User: The target is a MarR family transcriptional regulator from Eubacteriales, and the design is an 85-residue minibinder.

Target: MNNISKDKSKELLSAISKINKLAHNGFRKNNMSHREFMFLKAINYLKNNDDAKECPFKGVKASDLSKFLMVTKPAISKVINILEEKGFVIRIADNSDRRVVYINMTKAGEDILEKETEKFQEFTHRIVEKMGEEDTDEMIRLFKKMYDSIKEIEKEDSIKEEHEWEN

Starting binder: SILQRAIRFVKKFAKDNGLTDKQKDRILDNAYFVIFKFTSVTGNDELFDGESDEPKSLIEQIALTLVYLFSYAYLFAVKNGEEDD

Backbone model:
Amino acid sequence: MNNISKDKSKELLSAISKINKLAHNGFRKNNMSHREFMFLKAINYLKNNDDAKECPFKGVKASDLSKFLMVTKPAISKVINILEEKGFVIRIADNSDRRVVYINMTKAGEDILEKETEKFQEFTHRIVEKMGEEDTDEMIRLFKKMYDSIKEIEKEDSIKEEHEWEN
Amino acid sequence: SILQRAIRFVKKFAKDNGLTDKQKDRILDNAYFVIFKFTSVTGNDELFDGESDEPKSLIEQIALTLVYLFSYAYLFAVKNGEEDD
Repeated sequence: MNNISKDKSKELLSAISKINKLAHNGFRKNNMSHREFMFLKAINYLKNNDDAKECPFKGVKASDLSKFLMVTKPAISKVINILEEKGFVIRIADNSDRRVVYINMTKAGEDILEKETEKFQEFTHRIVEKMGEEDTDEMIRLFKKMYDSIKEIEKEDSIKEEHEWEN
Repeated sequence: SILQRAIRFVKKFAKDNGLTDKQKDRILDNAYFVIFKFTSVTGNDELFDGESDEPKSLIEQIALTLVYLFSYAYLFAVKNGEEDD
């Protein structure tokens, strides 16, 4: 790797890290952490997905949420406790099996999910306004080019692994 | 789904690079942020949907690209002092 590629890699990673911090910290200052937003969004998605479970609207099973998010049940309980304390969800135990817990969003939970969604949509819209249409289109093209480059690297690495195995 | 692919990537990335559980949680949060916020912008639950984890749409491709880049940028920051935060 020459010095120019090495310097550009450092500049790229630094720029991405700064953008990540801005997006992460700016949104956190409001009323909801990323994890809390994620849980509400996932609960909302799962309640609308009839293929997963056929329930008269009792809520989303904690086990299904755990499976969907690939997060342990203790980690689910931790975030659900926070959301419940804030009044955004409630827990309902199954009358026939106490090991089954349903999570249901309250009206306040639905309202905050919608509000936070609109805030992020507005934020992105303002970014596009500041960048302008032409620069936004170029950024989108460059992201796709980067994705294609990553895919090419992954393919090259898989081929190298196969050859090393056969040797 | 794209969500599950992103989570599998982050877990493997953390293991391969010897990250602590706290550091792994940090890049998991980045992946969650990207995936769930992107569905908020598009109004499209495509990133959660389906059994395929092949990213065919532009939004899926961009989302995975950002998950990869945020993970590598975080590792870079950790190796250079972590106090870049």

What site does it cover?

Model: A mostly helical surface that mixes hydrophobic side chains with polar and positively charged ones. All structures and outcomes here are computed, and none is confirmed by experiment. Each candidate is compared with the parent sequence, the best design so far.

User: What comes of asparagine in place of the binder's Phe36, with glycine in place of Ala73?

Model: Phe36, in helix 2, touches target Phe37, Met38, Lys41, Ala42 and Leu69; Ala73, in helix 4, meets target Leu13, Ile16 and Ser17. The candidate ranks higher and becomes the parent sequence. Asn36 stays against target Phe37 and Met38 and hydrogen-bonds with Lys41 and the His34 backbone, while Gly73 makes little contact. Less bulk may ease the fit, but neither replacement can be credited alone.

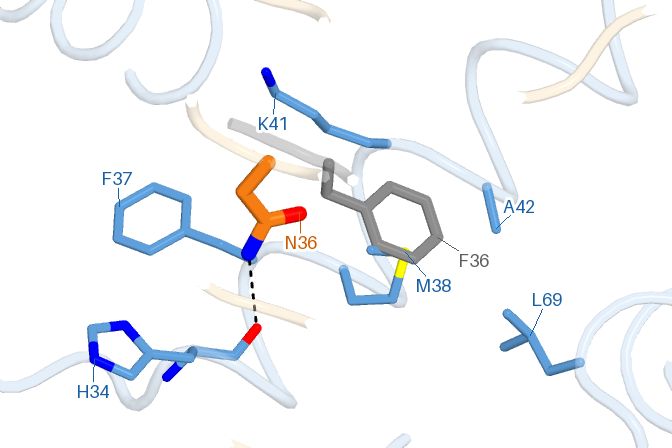
Asparagine (orange) in place of Phe36 (gray), with target residues including His34, Phe37, Met38 and Lys41 in blue. Only one of the repeated predictions is pictured each time, with dashes for its possible hydrogen bonds; some don't hold up in repeat predictions, and the text doesn't count them.

User: And valine in place of Leu66, with arginine in place of Gly73?

Model: In helix 4, Leu66 rests on target Phe143, and Gly73 grazes target Leu13, Ile16 and Ser17. This pair ranks lower. Arg73 contacts target Ile16 and hydrogen-bonds to Ser17, but Val66 nearly loses Phe143. Lost packing or crowding by arginine could be responsible.

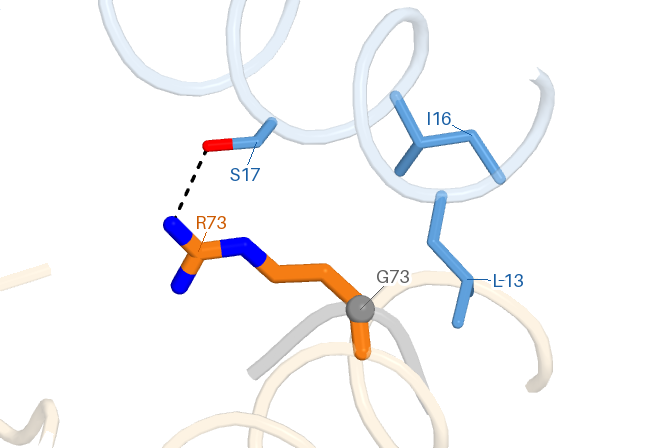
Arginine in place of Gly73, beside target Leu13, Ile16 and Ser17.

User: What about tyrosine in place of Ile35?

Model: Ile35, in helix 2, lies against target Met38. The candidate ranks lower. Tyrosine hardly contacts that methionine, suggesting the ring fits less well than a compact, branched side chain.

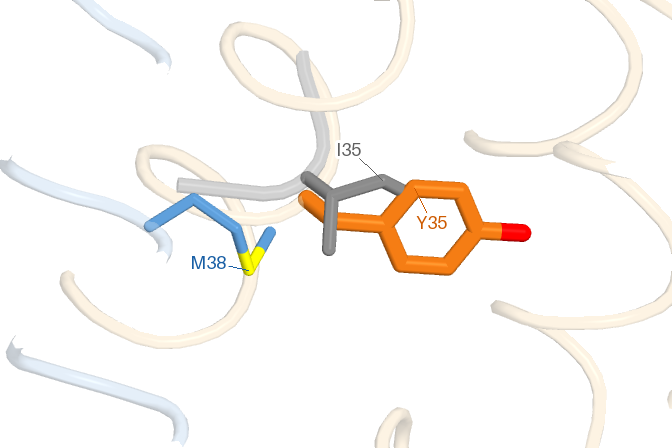
Tyrosine in place of Ile35, near target Met38.

User: How about phenylalanine in place of Asp49, aspartate in place of Glu51 and glutamate in place of Leu58?

Model: Asp49, in helix 3, hydrogen-bonds to target Tyr45; loop residue Glu51 has no lasting contact; Leu58, in helix 4, touches target Ile140 and Lys144. Together the replacements rank higher, and all are kept. Phe49 nestles among target Met38, Lys41, Tyr45 and Phe68, Glu58 forms a salt bridge with target Lys144, and Asp51 stays free. Burying the ring and pairing the charges may both help.

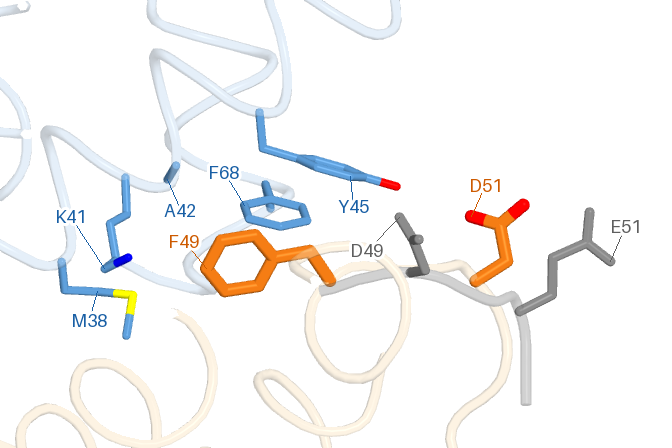
Phenylalanine in place of Asp49 and aspartate in place of Glu51, with target Met38, Lys41, Tyr45 and Phe68.

User: Isoleucine in place of Val78?

Model: Val78, in helix 4, has no consistent target partner. The ranking is about the same, so the parent sequence stays. Isoleucine finds no partner either, which probably explains it.

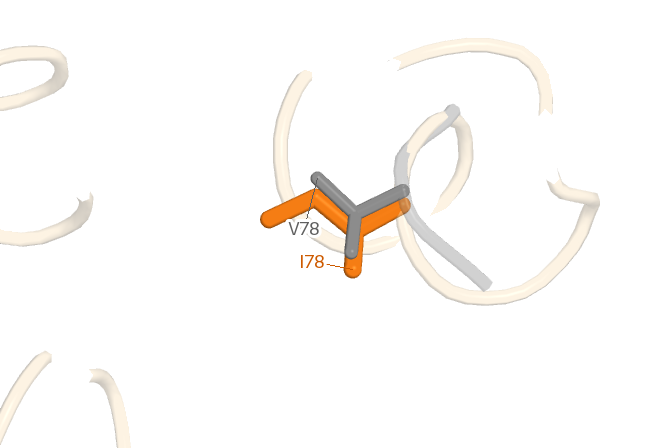
Isoleucine in place of Val78, with no target residue nearby.

User: Glutamate in place of Lys24?

Model: Lys24 sits in helix 2, off the interface. The candidate ranks about level. Glutamate is also out of contact, so the reversed charge seems unimportant.

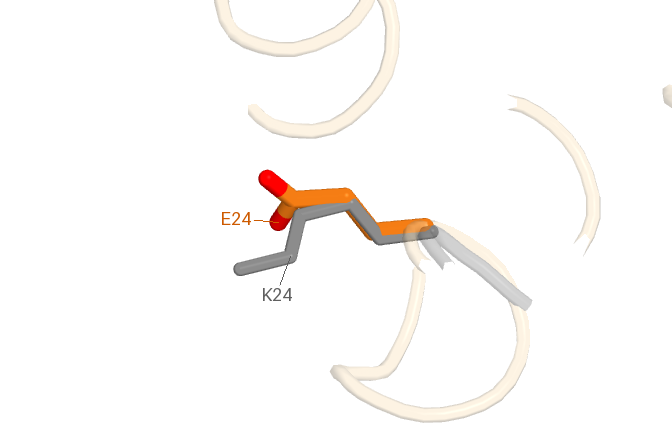
Glutamate in place of Lys24, with no target residue close enough to show.

User: What of methionine in place of Leu3, with aspartate in place of Asn30?

Model: Leu3, in helix 1, touches target Met38 and Phe68; Asn30, in helix 2, hydrogen-bonds to target Asn20. The rank hardly moves. Those contacts persist and Met3 adds target Leu69, so the new residues appear to do similar jobs.

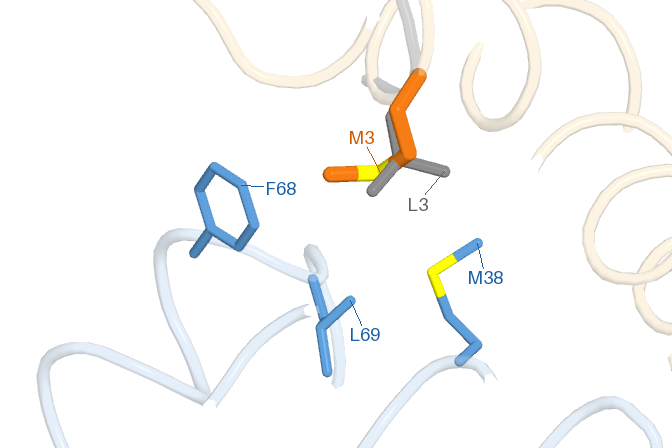
Methionine in place of Leu3, with target Met38, Phe68 and Leu69.

User: And tryptophan in place of Leu3, tyrosine in place of Ser40 and glutamate in place of Phe49?

Model: Leu3 and Phe49 share target Met38 and Phe68, with Phe49 also covering target Lys41 and Tyr45. Ser40, in helix 2, touches target Thr117 and Phe120 and hydrogen-bonds with Lys41 and Gln121. This candidate ranks far lower. Trp3 trades target Phe68 for Leu69, Tyr40 reaches target Glu116 but loses both hydrogen bonds, and Glu49 retains only target Tyr45. Exchanging a well-packed ring for a charge is plausibly costly, though either bulky replacement could contribute.

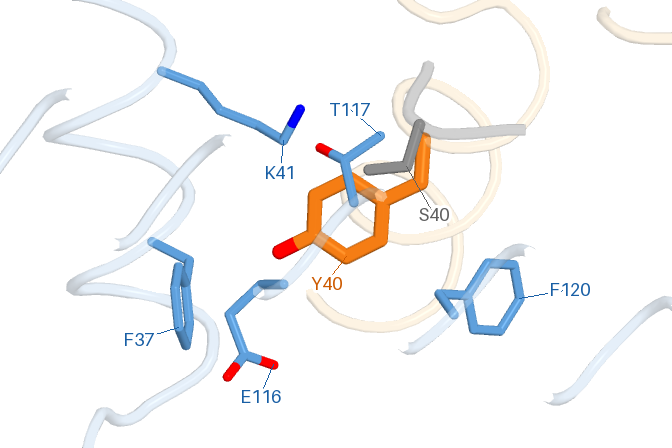
Tyrosine in place of Ser40, among target Lys41, Glu116, Thr117 and Phe120.

User: Aspartate in place of Glu82?

Model: This loop residue's backbone hydrogen-bonds to target Lys21. The ranking is essentially unchanged. Asp82 only brushes that lysine, so the bond looks dispensable.

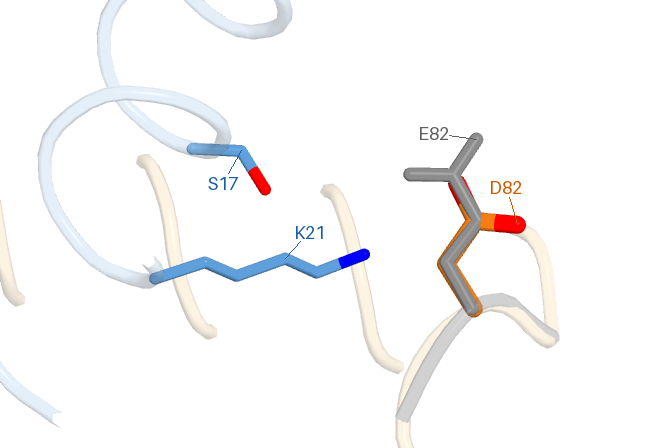
Aspartate in place of Glu82, near target Ser17 and Lys21.

User: Serine in place of Asp29?

Model: Asp29, in helix 2, forms a salt bridge with target Arg35. The two designs rank about equally. Serine gives up the bridge and just skims target His24 and His34, suggesting this charge pair adds little.

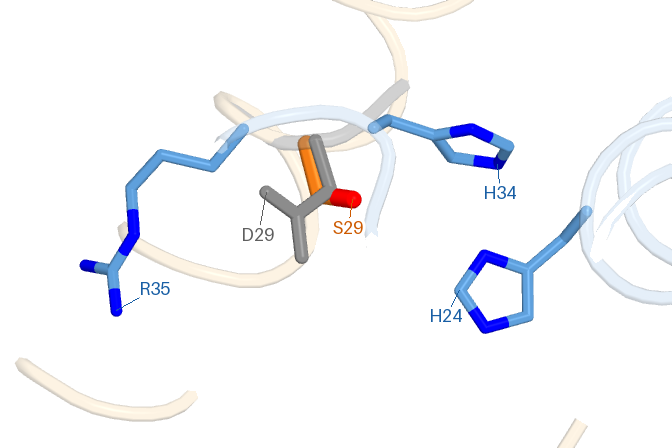
Serine in place of Asp29, with target His24, His34 and Arg35.

User: How about methionine in place of Leu69, with lysine in place of Phe70?

Model: In helix 4, binder Leu69 touches target Ile16 and Met146, and Phe70 meets target Ile16, Ile19 and Asn20. The result is a near tie. Met69 adds target Ile150, while Lys70 keeps only target Asn20, with an extra hydrogen bond. Gains and losses may cancel.

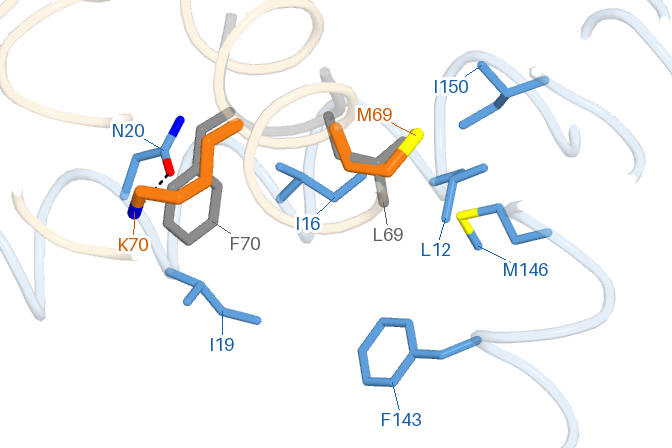
Methionine in place of Leu69 and lysine in place of Phe70, with target Ile16, Asn20, Met146 and Ile150.

User: Serine in place of Leu3, glutamate in place of Lys11 and tryptophan in place of Tyr72?

Model: In helix 1, Leu3 contacts target Met38 and Phe68, and Lys11 hydrogen-bonds to the target's Met70 backbone. Tyr72, in helix 4, grazes target Leu13. The candidate ranks alongside the parent sequence. Ser3 and Glu11 largely let go, while Trp72 settles on target Leu13. Either that compensates, or the lost contacts matter little.

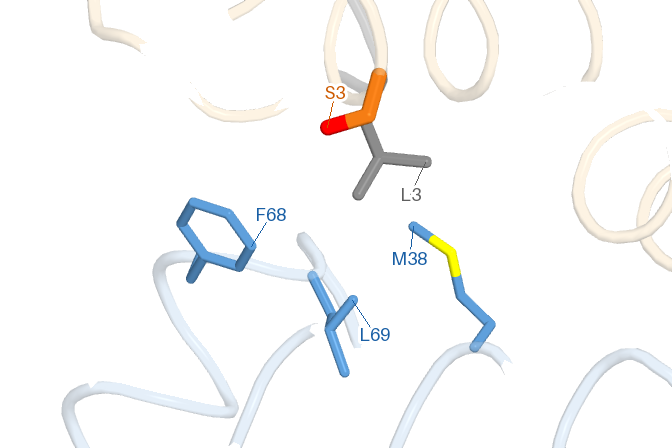
Serine in place of Leu3, near target Met38, Phe68 and Leu69.

User: Leucine in place of Lys37?

Model: Lys37, in helix 2, leans on target Phe120. Leucine ranks higher and is carried forward. It touches the same ring, which binder Phe33 and Asn36 now reach too. An uncharged, hydrophobic neighbor probably suits this aromatic patch better.

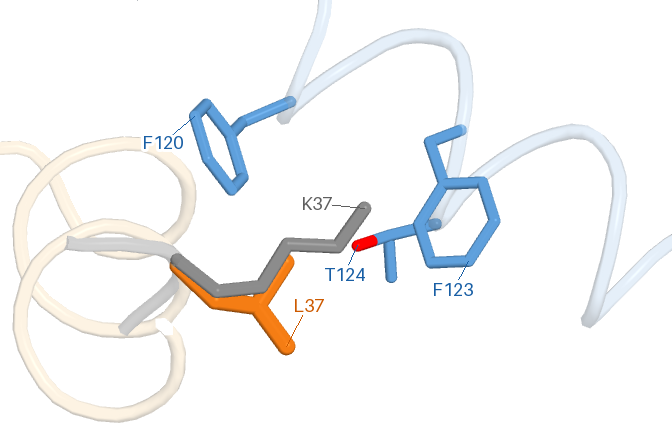
Leucine in place of Lys37, with target Phe120, Phe123 and Thr124.

User: What about valine in place of Leu3, valine in place of Ile7 and leucine in place of Asn30?

Model: Leu3 meets target Met38 and Phe68, its helix 1 neighbor Ile7 meets target Leu69 and Met70, and Asn30 hydrogen-bonds to target Asn20. The ranking holds roughly steady. The valines make less contact, and Leu30 touches target Asn20 without that bond. These positions seem tolerant.

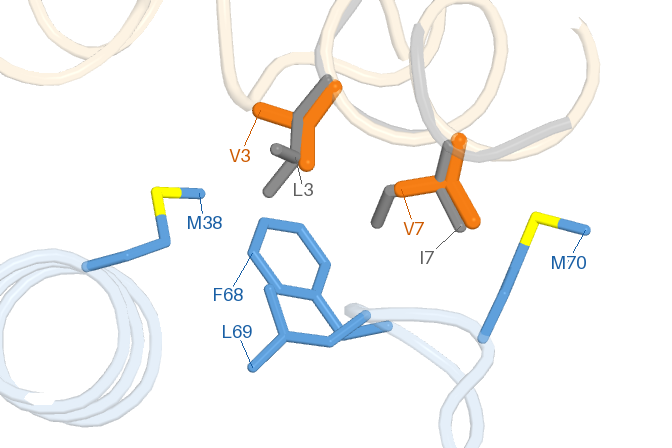
Valine in place of both Leu3 and Ile7, with target Met38, Phe68, Leu69 and Met70.

User: Isoleucine in place of Glu83?

Model: Glu83, in a loop, scarcely reaches target Lys21. Little changes in the ranking. Isoleucine has no stable contact, consistent with a peripheral position.

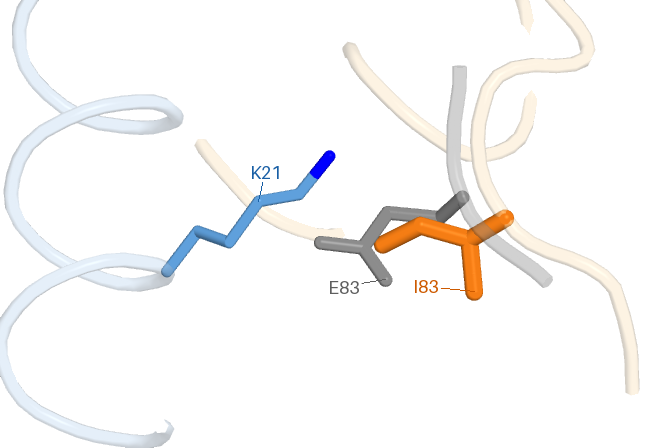
Isoleucine in place of Glu83, near target Lys21.

User: Glycine in place of Asn36?

Model: Asn36 hydrogen-bonds to the target's His34 backbone and touches its Phe37, Met38 and Phe120. The candidate ranks about the same, so asparagine stays. Glycine keeps only faint contact, and target Lys41 exchanges hydrogen bonds with binder Thr39 and Ser40 for a salt bridge with binder Asp45. Asparagine's contacts thus seem inessential; any earlier benefit here may come from removing phenylalanine.

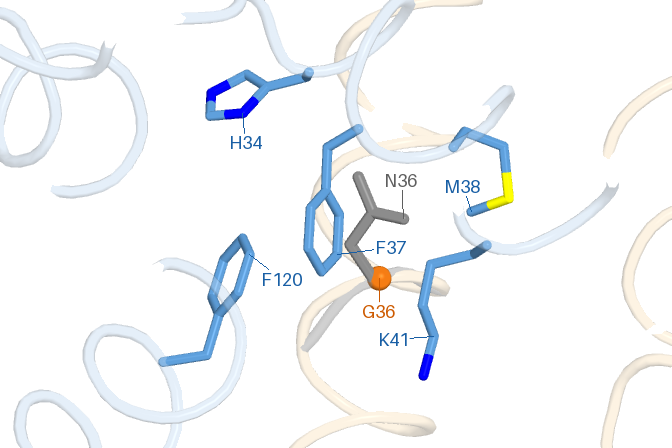
Glycine in place of Asn36, with target His34, Phe37, Met38, Lys41 and Phe120.

User: Which design is best overall?

Model: The one carrying Asn36, Leu37, Phe49, Asp51, Glu58 and Gly73. It ranks far higher than the start, with a confidently predicted interface.

Final binder: SILQRAIRFVKKFAKDNGLTDKQKDRILDNAYFVINLFTSVTGNDELFFGDSDEPKSEIEQIALTLVYLFSYGYLFAVKNGEEDD

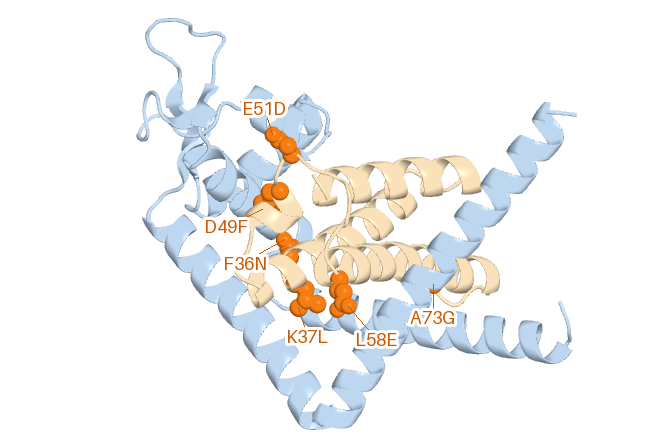
The final complex, with the target pale blue, the binder pale orange and side chains that differ from the start as orange spheres.

User: What does this target want from a binder?

Model: The predictions favor hydrophobic side chains against its aromatic patches. The clearest case is binder Leu37 on target Phe120. Binder Phe49 beside target Tyr45 and Phe68 also looks favorable, as do modest bulk at binder position 36, glycine at 73 and glutamate at 58 near target Lys144, though those gains come only from combined replacements.

They also favor keeping binder Ile35 on target Met38, Leu66 on target Phe143, and a small hydrogen-bonding residue at binder position 40. They argue against tyrosine at 35 and, as combinations, valine at 66 with arginine at 73, or large rings at 3 and 40 with a charge at 49. Most replacements in helix 1, and those at peripheral positions, make little predicted difference.